Client: The target is the FlgN protein from Geothermobacter hydrogeniphilus: MNTTDEIAALLATCNAQYLSMAGFMETLLEEITGNRPLVIREKLKELEALQAEAARLDTRMKQRVEESGISVLPQKLVEQRRELLNRIGECNRLLVDKLEGKMSVMADELERNRRGRSALGKYKSTGRKGTTFHYTT

The starting minibinder is: MSRRRRRRRRRRNAFEAILALIFLLLQAFVKMRERARTGGPDDDRDLVREARRIVALARRARDLFRAELDDEDD

The two are predicted to dock like this:
């Protein structure tokens, strides 16, 4: 395989990995909208693995392009790359906006809980964990 | 090192940075949700402050990612 074919194969492989990432992130966005945080924790490891492989492939491809001196890449594959990276970036934007909104609501909740604990603290003995017996098994 | 070489180094790391920050943001979200659900006695103001910092960093990383993508079209 010549250098041009090797770079095209690497770019196609990068695009396949970015497609997997985009699909996974879109699924993650749906689950966050559905408010299922336990699933999110499990998915963090999987997303991390997908990203690590994408980064490895992208670095390898860029290294080969730089070493080759080739300035013209297969236009179809370059356009696919741009589309996939735009999907990933847009999904990241939506995830950040959604999470910030949810975290703002929770920050208000945590502050109200803190104020309630402070008022109860005037009695020096009863936190919200005041009962020591939970026999509901 | 040249200016062009520095931009290429940042470009290689920008894709990693955006996903690393979303991982941190998701971890902060899970922590805050657990704290809100349990209602424990801890003062959570440091947790909230850190979570807001991570959001701000994630937004800056998003902008860097967009810039790196635009540079690739050159």
């Amino acid at each position: 395989m010549n250098t041009t074919d090797e770079i095209a194969a690497l770019l196609a492989t990068c695009n396949a990995q970015y497609l997997s990432m985009a699909g996974f992130m879109e699924t993650l966005l749906e689950e966050i909208t559905g408010n299922r945080p336990l699933v999110i924790r499990e998915k963090l490891k999987e997303l991390e693995a997908l990203q690590a492989e994408a980064a490895r492939l992208d670095t390898r491809m860029k290294q080969r392009v730089e070493e080759s001196g080739i300035s013209v890449l297969p236009q179809k594959l370059v356009e696919q790359r741009r589309e996939l990276l735009n999907r990933i970036g847009e999904c990241n934007r939506l995830l950040v906006d959604k999470l910030e909104g949810k975290m703002s609501v929770m920050a208000d909740e945590l502050e109200r809980n803190r104020r309630g604990r402070s008022a109860l603290g005037k009695y020096k003995s009863t936190g919200r964990k005041g009962t020591t017996f939970h026999y509901t098994t | 090192m040249s200016r062009r070489r520095r931009r290429r180094r940042r470009r290689r790391n920008a894709f990693e940075a955006i996903l690393a920050l979303i991982f941190l943001l998701l971890q902060a979200f899970v922590k805050m949700r657990e704290r809100a659900r349990t209602g424990g006695p801890d003062d959570d103001r440091d947790l909230v402050r850190e979570a807001r910092r991570i959001v701000a960093l994630a937004r800056r990383a998003r902008d860097l990612f967009r810039a790196e993508l635009d540079d690739e079209d050159d």

Consultant: Every structure here is a model of the binder with its target, so all binding outcomes are predictions, not measurements.

Client: What happens with leucine 25 to valine plus glutamate 72 to valine?

Consultant: Predicted binding is greatly reduced. In the parent sequence, Leu25 rests against the target's Val96, Leu99 and Met103, while Glu72 forms salt bridges with its Lys62 and Arg81. Valine is shorter and uncharged, so either loss could matter, but the variant has no reliable placement to show which.

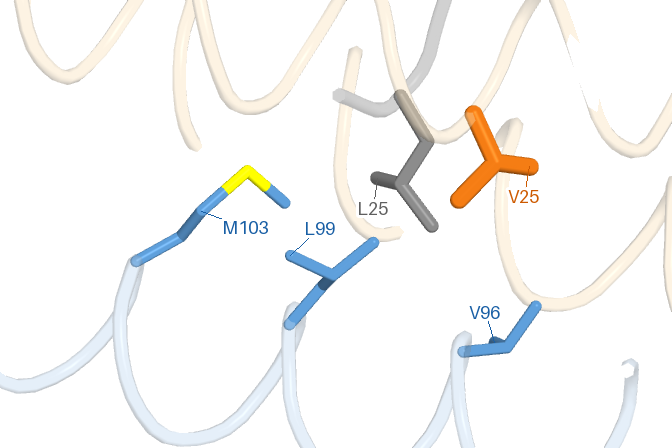
Leucine 25 to valine near Val96, Leu99 and Met103, with the old side chain gray, the new one orange and target residues blue. Here and below, any dashes link polar atoms that lie close in one sampled model; a bond that most other predictions lack is treated as absent in the text.

Client: And methionine 32 to valine with glycine 40 to glutamine?

Consultant: The predicted effect is strongly negative. The binder's Met32 lies against the target's Met103, Met106 and Ala107, and the backbone of loop residue Gly40 hydrogen-bonds to target Arg117. Valine may fall short, or glutamine may constrain the loop; the modeled complex is too uncertain to say.

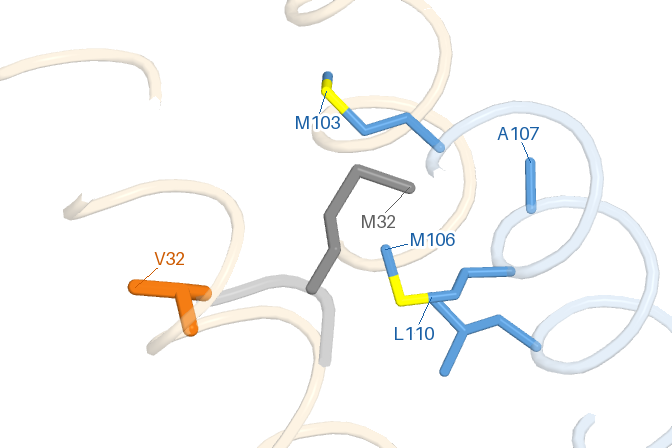
Methionine 32 to valine, overlaid on the parent's pose, near target Met103, Met106 and Ala107.

Client: How about arginine 12 to tyrosine and phenylalanine 65 to leucine?

Consultant: That pair is computed to be very unfavorable, with no dependable binding position. The binder's Arg12 only grazes target Thr59, whereas Phe65 covers target Leu85 and Gly89. Losing that broad ring may hurt, but the edit at 12 could also be responsible.

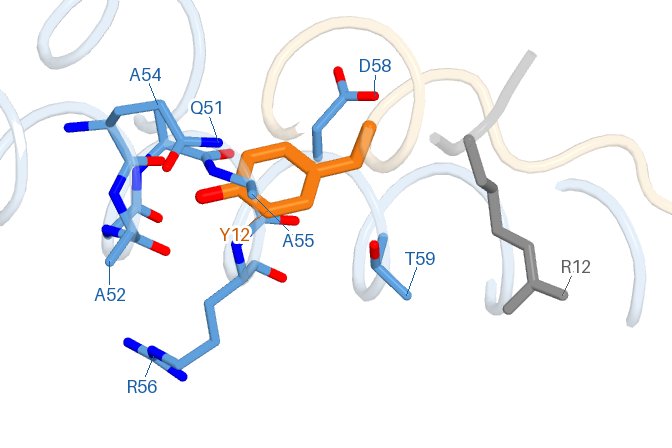
Arginine 12 to tyrosine, overlaid on the parent's pose, near target Ala55, Asp58 and Thr59.

Client: What about arginine 8 to asparagine with leucine 25 to isoleucine?

Consultant: They are predicted to be harmful. Asparagine cannot keep Arg8's salt bridge to target Glu66, and isoleucine branches closer to the backbone, which may fit the target's Val96, Leu99 and Met103 less well. With the pose unresolved, both explanations are tentative.

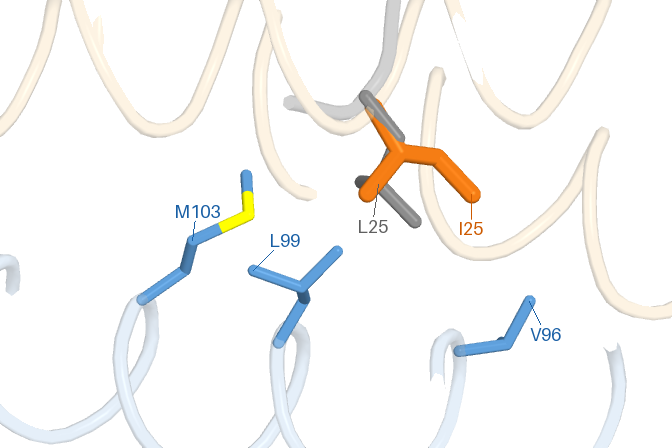
Leucine 25 to isoleucine beside target Val96, Leu99 and Met103.

Client: What does arginine 12 to glutamate do alone?

Consultant: It is predicted to be highly deleterious, and the binder finds no convincing placement. Arg12's faint contact with target Thr59 doesn't explain this. Since tyrosine here also belongs to a poor variant, the arginine may matter beyond its direct contacts.

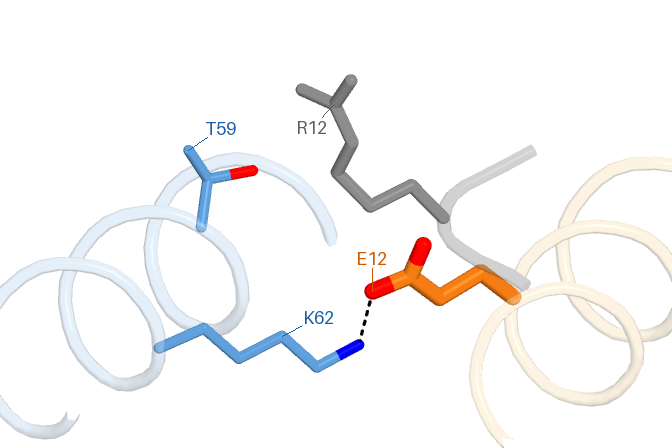
Arginine 12 to glutamate near target Thr59 and Lys62.

Client: And isoleucine 18 to methionine?

Consultant: Predicted binding is greatly improved, and this becomes the parent sequence. Both side chains, on the first helix, touch target Asn92. Elsewhere, binder Phe15 gains target Tyr18 and binder Arg59 gains target Val96, while Arg33 loses a hydrogen bond to the target's Asn35 backbone. Flexible, unbranched methionine may let the helices settle better, though the contacts hardly explain so large a gain.

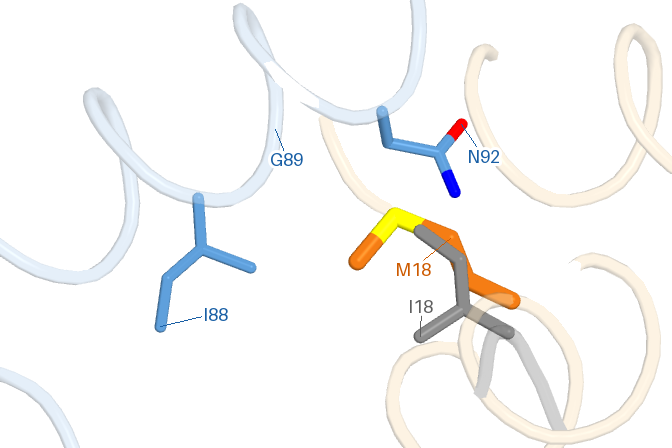
Isoleucine 18 to methionine beside target Ile88, Gly89 and Asn92.

Client: How does valine 55 to arginine fare?

Consultant: It is computed to be strongly unfavorable. On the second helix, arginine keeps valine's contact with target Glu100 and adds a hydrogen bond to target Ser104. However, the binder's loop loses its hold on the target's Leu110 and Arg117, and Arg59 leaves target Val96. Accommodating the long side chain may shift the binder.

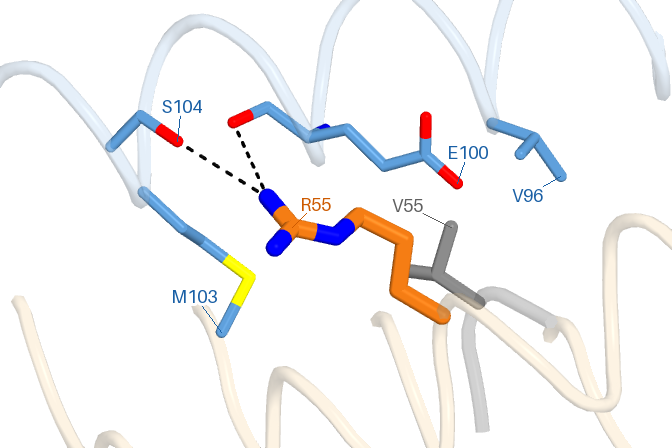
Valine 55 to arginine near target Val96, Glu100 and Ser104.

Client: What about leucine 19 to tyrosine with glutamate 34 to leucine?

Consultant: Predicted binding drops sharply, and no trustworthy pose emerges. The binder's Leu19 nestles against target Met21 and Gln51, while Glu34 just brushes target Arg41. A rigid ring could crowd the site at 19, but neither edit is isolated.

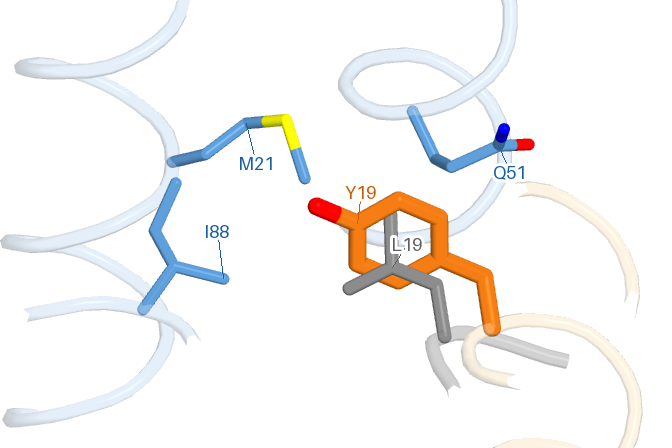
Leucine 19 to tyrosine among target Met21, Gln51 and Ile88.

Client: And valine 55 to isoleucine?

Consultant: That is predicted to be neutral, so the parent sequence stays. Isoleucine meets target Glu100 as valine does. Binder Arg33 gains target Asn35 and Pro37, while binder Ala58 loses target Val96. A modestly larger hydrophobic side chain seems to fit here.

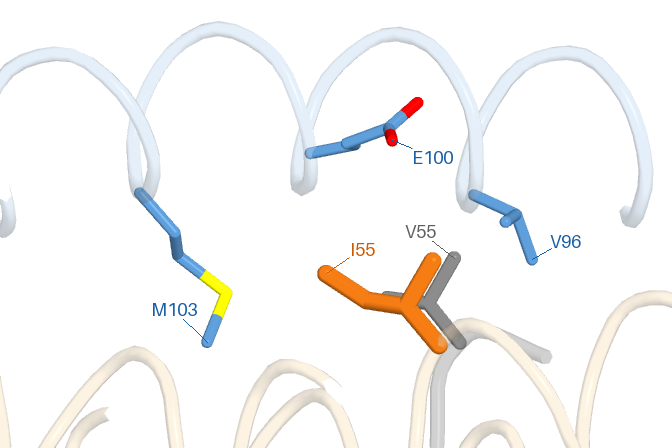
Valine 55 to isoleucine near target Val96, Glu100 and Met103.

Client: What comes of phenylalanine 29 to tyrosine plus arginine 62 to histidine?

Consultant: The pair is predicted to be beneficial, and both edits join the parent sequence. Tyr29 keeps the ring's contacts with the target's Leu99, Lys102, Met103 and Met106, and adds Ile40. His62 still touches target Arg93, probably without arginine's charge repulsion, and now lies against target Gly89 and hydrogen-bonds to its backbone. Either edit, or both, could supply the gain.

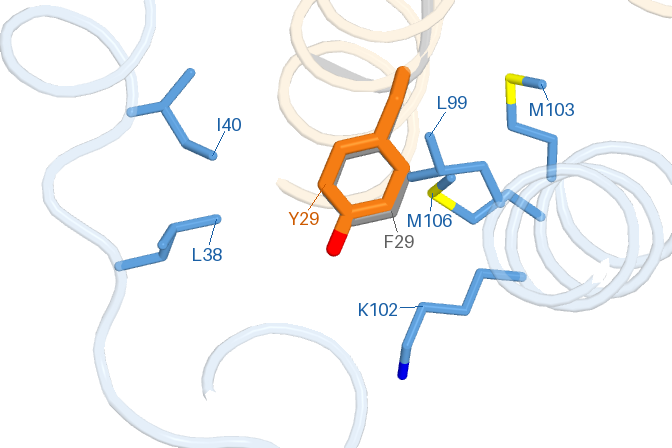
Phenylalanine 29 to tyrosine among target Ile40, Leu99, Lys102, Met103 and Met106.

Client: What about tyrosine 29 to phenylalanine with alanine 58 to isoleucine?

Consultant: The predicted effect is negative. Phe29 touches the same target residues as tyrosine, and Ile58 retains alanine's contact with target Val96. But binder Arg59 loses that valine, and Phe15 loses target Ala54. Extra bulk at 58 may push the helix away, or the tyrosine hydroxyl may matter.

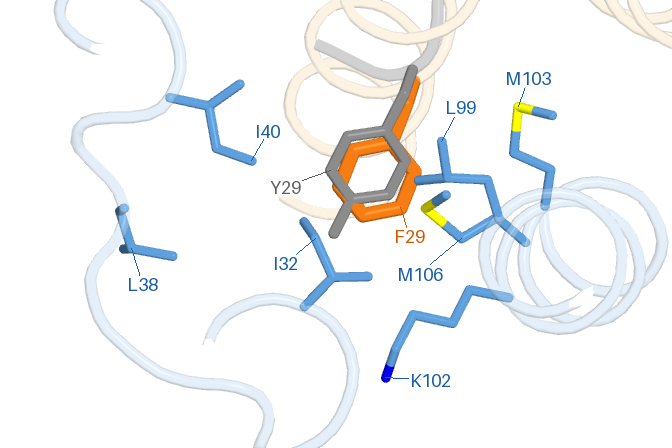
Tyrosine 29 to phenylalanine near target Ile40, Leu99 and Met106.

Client: And arginine 37 to glutamine?

Consultant: Predicted binding is essentially unchanged. Neither side chain, late in the first helix, makes lasting contact with the target, so the charge seems dispensable. Binder Phe15 picks up target Ala55, but the parent sequence stays.

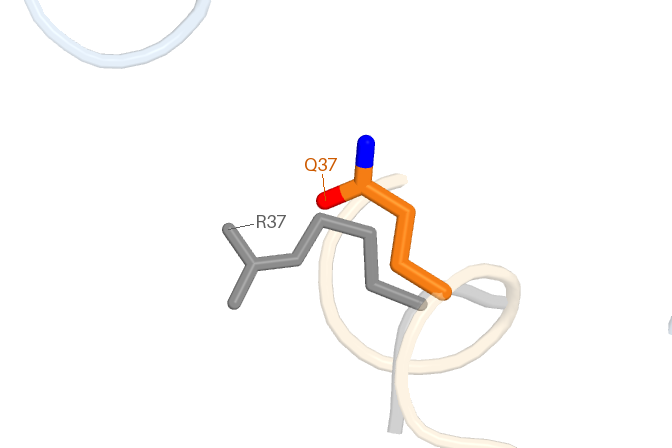
Arginine 37 to glutamine, with no target residue close enough to draw.

Client: How about valine 30 to isoleucine?

Consultant: It is predicted to be harmless, but no better, and is not kept. Valine touches target Ile40; isoleucine also reaches the target's Arg41 and Leu44. Meanwhile binder Tyr29 loses Ile40, so the packing may simply be redistributed.

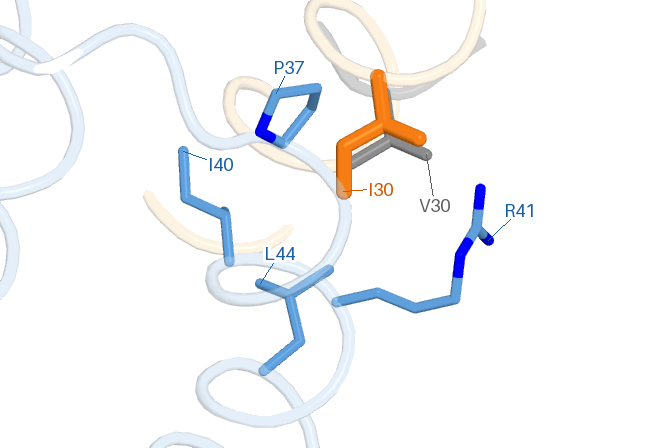
Valine 30 to isoleucine beside target Ile40, Arg41 and Leu44.

Client: What does phenylalanine 23 to glutamate do?

Consultant: The predicted effect is negligible, and the parent sequence stands. Like the ring, glutamate lies against the target's Leu44 and Glu48, although it brings like charges together. Binder Phe15 and Glu16 also lose target Ala54 and Ala55, respectively. The contacts don't explain this tolerance, but the ring appears unnecessary.

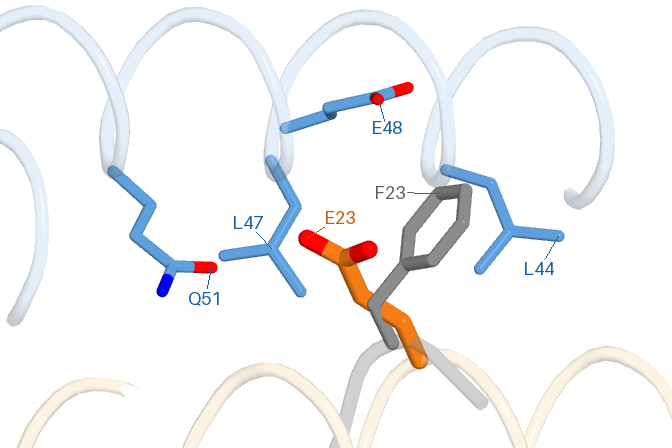
Phenylalanine 23 to glutamate near target Leu44 and Glu48.

Client: And valine 48 to tyrosine together with valine 55 to arginine?

Consultant: This variant is computed to be unfavorable. Val48 touches target Ala107, while tyrosine extends to the target's Met103 and Ser104, hydrogen-bonding to the serine. Arg55 adds a salt bridge to target Glu100, but binder Ala58 loses target Val96. Arginine is a plausible cause, given its predicted harm alone, and the new polar bonds do not rescue the variant.

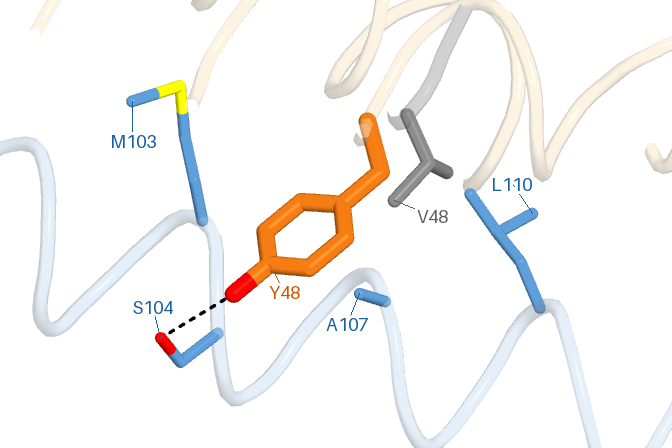
Valine 48 to tyrosine near target Met103, Ser104 and Ala107.

Client: What about leucine 19 to methionine?

Consultant: Predicted binding stays about level, so leucine remains. Methionine keeps the target's Met21 and Gln51 and reaches its Met25 and Leu47, but loses a backbone hydrogen bond to Gln51. Binder Glu72 also loses its salt bridge with target Arg81. Gains and losses may cancel.

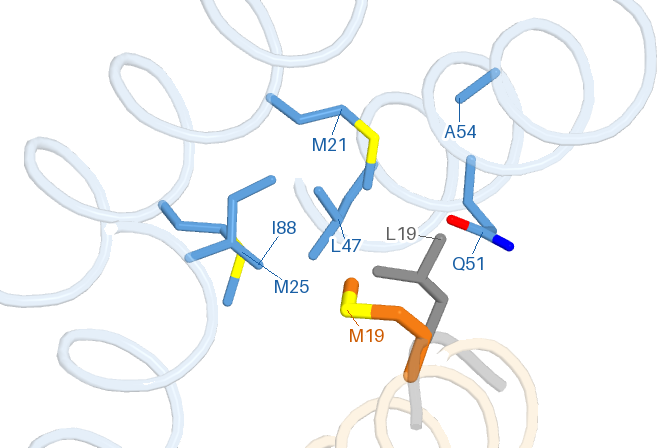
Leucine 19 to methionine among target Met21, Met25, Leu47 and Gln51.

Client: And isoleucine 22 to phenylalanine with phenylalanine 23 to leucine?

Consultant: Together they are predicted to be neutral, and neither is kept. Ile22 touches target Leu95, while the ring also reaches the target's Leu28, Leu47 and Leu99. Leu23 trades target Leu44 for Leu47 and retains Glu48. The added hydrophobic packing may be offset by binder Gly40 losing its hydrogen bond to target Arg117.

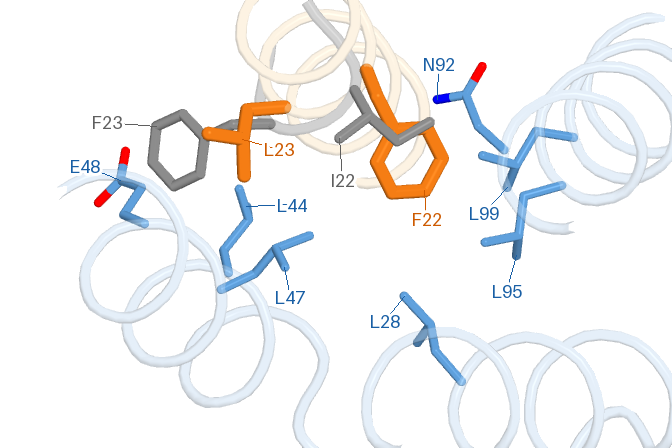
Isoleucine 22 to phenylalanine and phenylalanine 23 to leucine, near target Leu28, Leu47, Leu95 and Leu99.

Client: How do tyrosine 29 to leucine and valine 48 to phenylalanine fare?

Consultant: Predicted binding is reduced. Leu29 retains the target's Lys102, Met103 and Met106 but loses Ile40 and Leu99. Phe48 adds target Leu110 to the existing Ala107 contact. Leucine may underfill the space at 29, though bulk at 48 could also contribute.

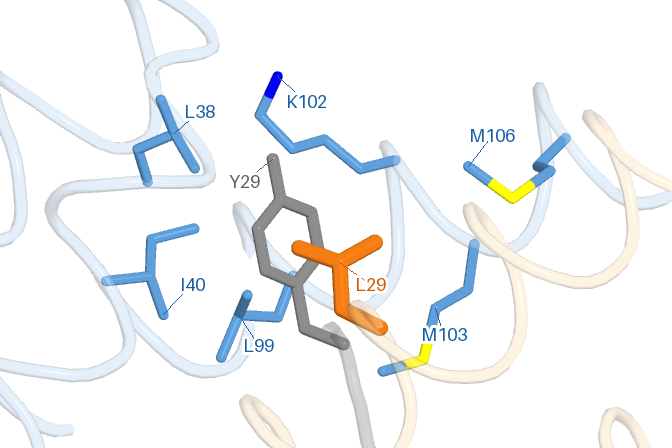
Tyrosine 29 to leucine near target Ile40, Leu99, Met103 and Met106.

Client: What about leucine 25 to isoleucine with valine 48 to alanine?

Consultant: They are predicted to be deleterious. Ile25 keeps the target's Val96 and Leu99 but no longer reaches Met103, and Ala48 scarcely meets target Ala107. Both edits thin the packing along the same target helix, which may explain the decline.

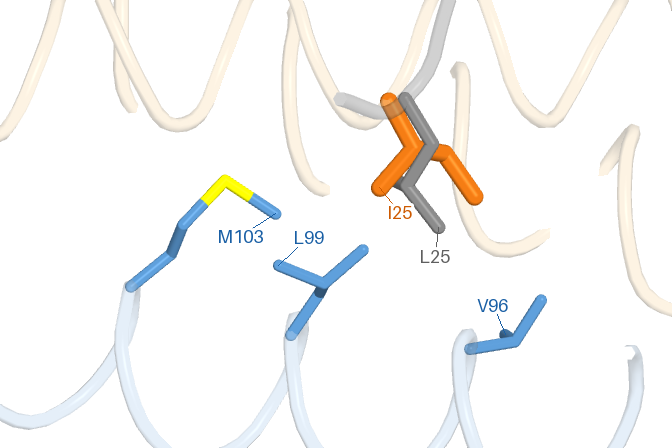
Leucine 25 to isoleucine against target Val96, Leu99 and Met103.

Client: Which design comes out best?

Consultant: The one carrying isoleucine 18 to methionine, phenylalanine 29 to tyrosine and arginine 62 to histidine. Its interface is modeled with confidence, and its predicted binding is far better than the starting design's.

Its sequence is: MSRRRRRRRRRRNAFEAMLALIFLLLQAYVKMRERARTGGPDDDRDLVREARRIVALARRAHDLFRAELDDEDD

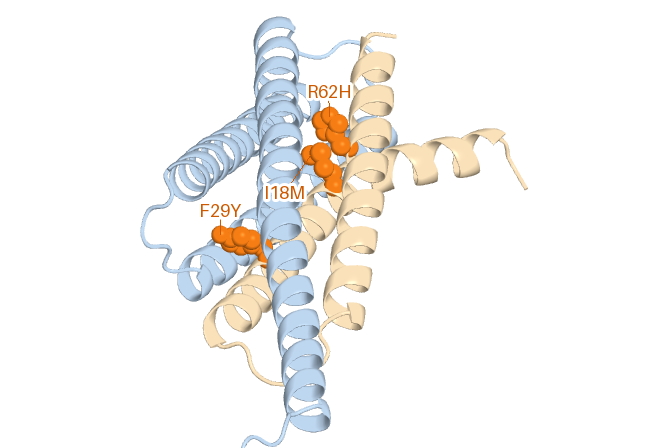
The final complex, with the target pale blue, the binder pale orange and the side chains that differ from the start as orange spheres.

Client: So what does this target want from a binder?

Consultant: The predictions favor hydrophobic side chains along the target's Val96, Leu99, Met103, Met106 and Ala107. On the binder's first helix, that means leucine at 25, an aromatic ring at 29 and methionine at 32, with leucine or methionine at 19 facing target Met21. Methionine at 18, against target Asn92, gives the clearest predicted gain.

On the second helix, they favor valine at 48, valine or isoleucine at 55, alanine at 58, histidine at 62 beside target Gly89 and Arg93, and phenylalanine at 65 over target Leu85. Acidic side chains at 70, 72 and 73 complement the target's Arg81 and Arg82. Many of these preferences rest on paired edits or modeled contacts alone, so they are provisional. Binder positions 23, 30 and 37 appear tolerant.

The predictions argue against glutamate at 12, arginine at 55 and, less directly, valine or isoleucine at 25. They also discourage adding contacts for their own sake, since a larger side chain often gains locally while the binder loses contact elsewhere.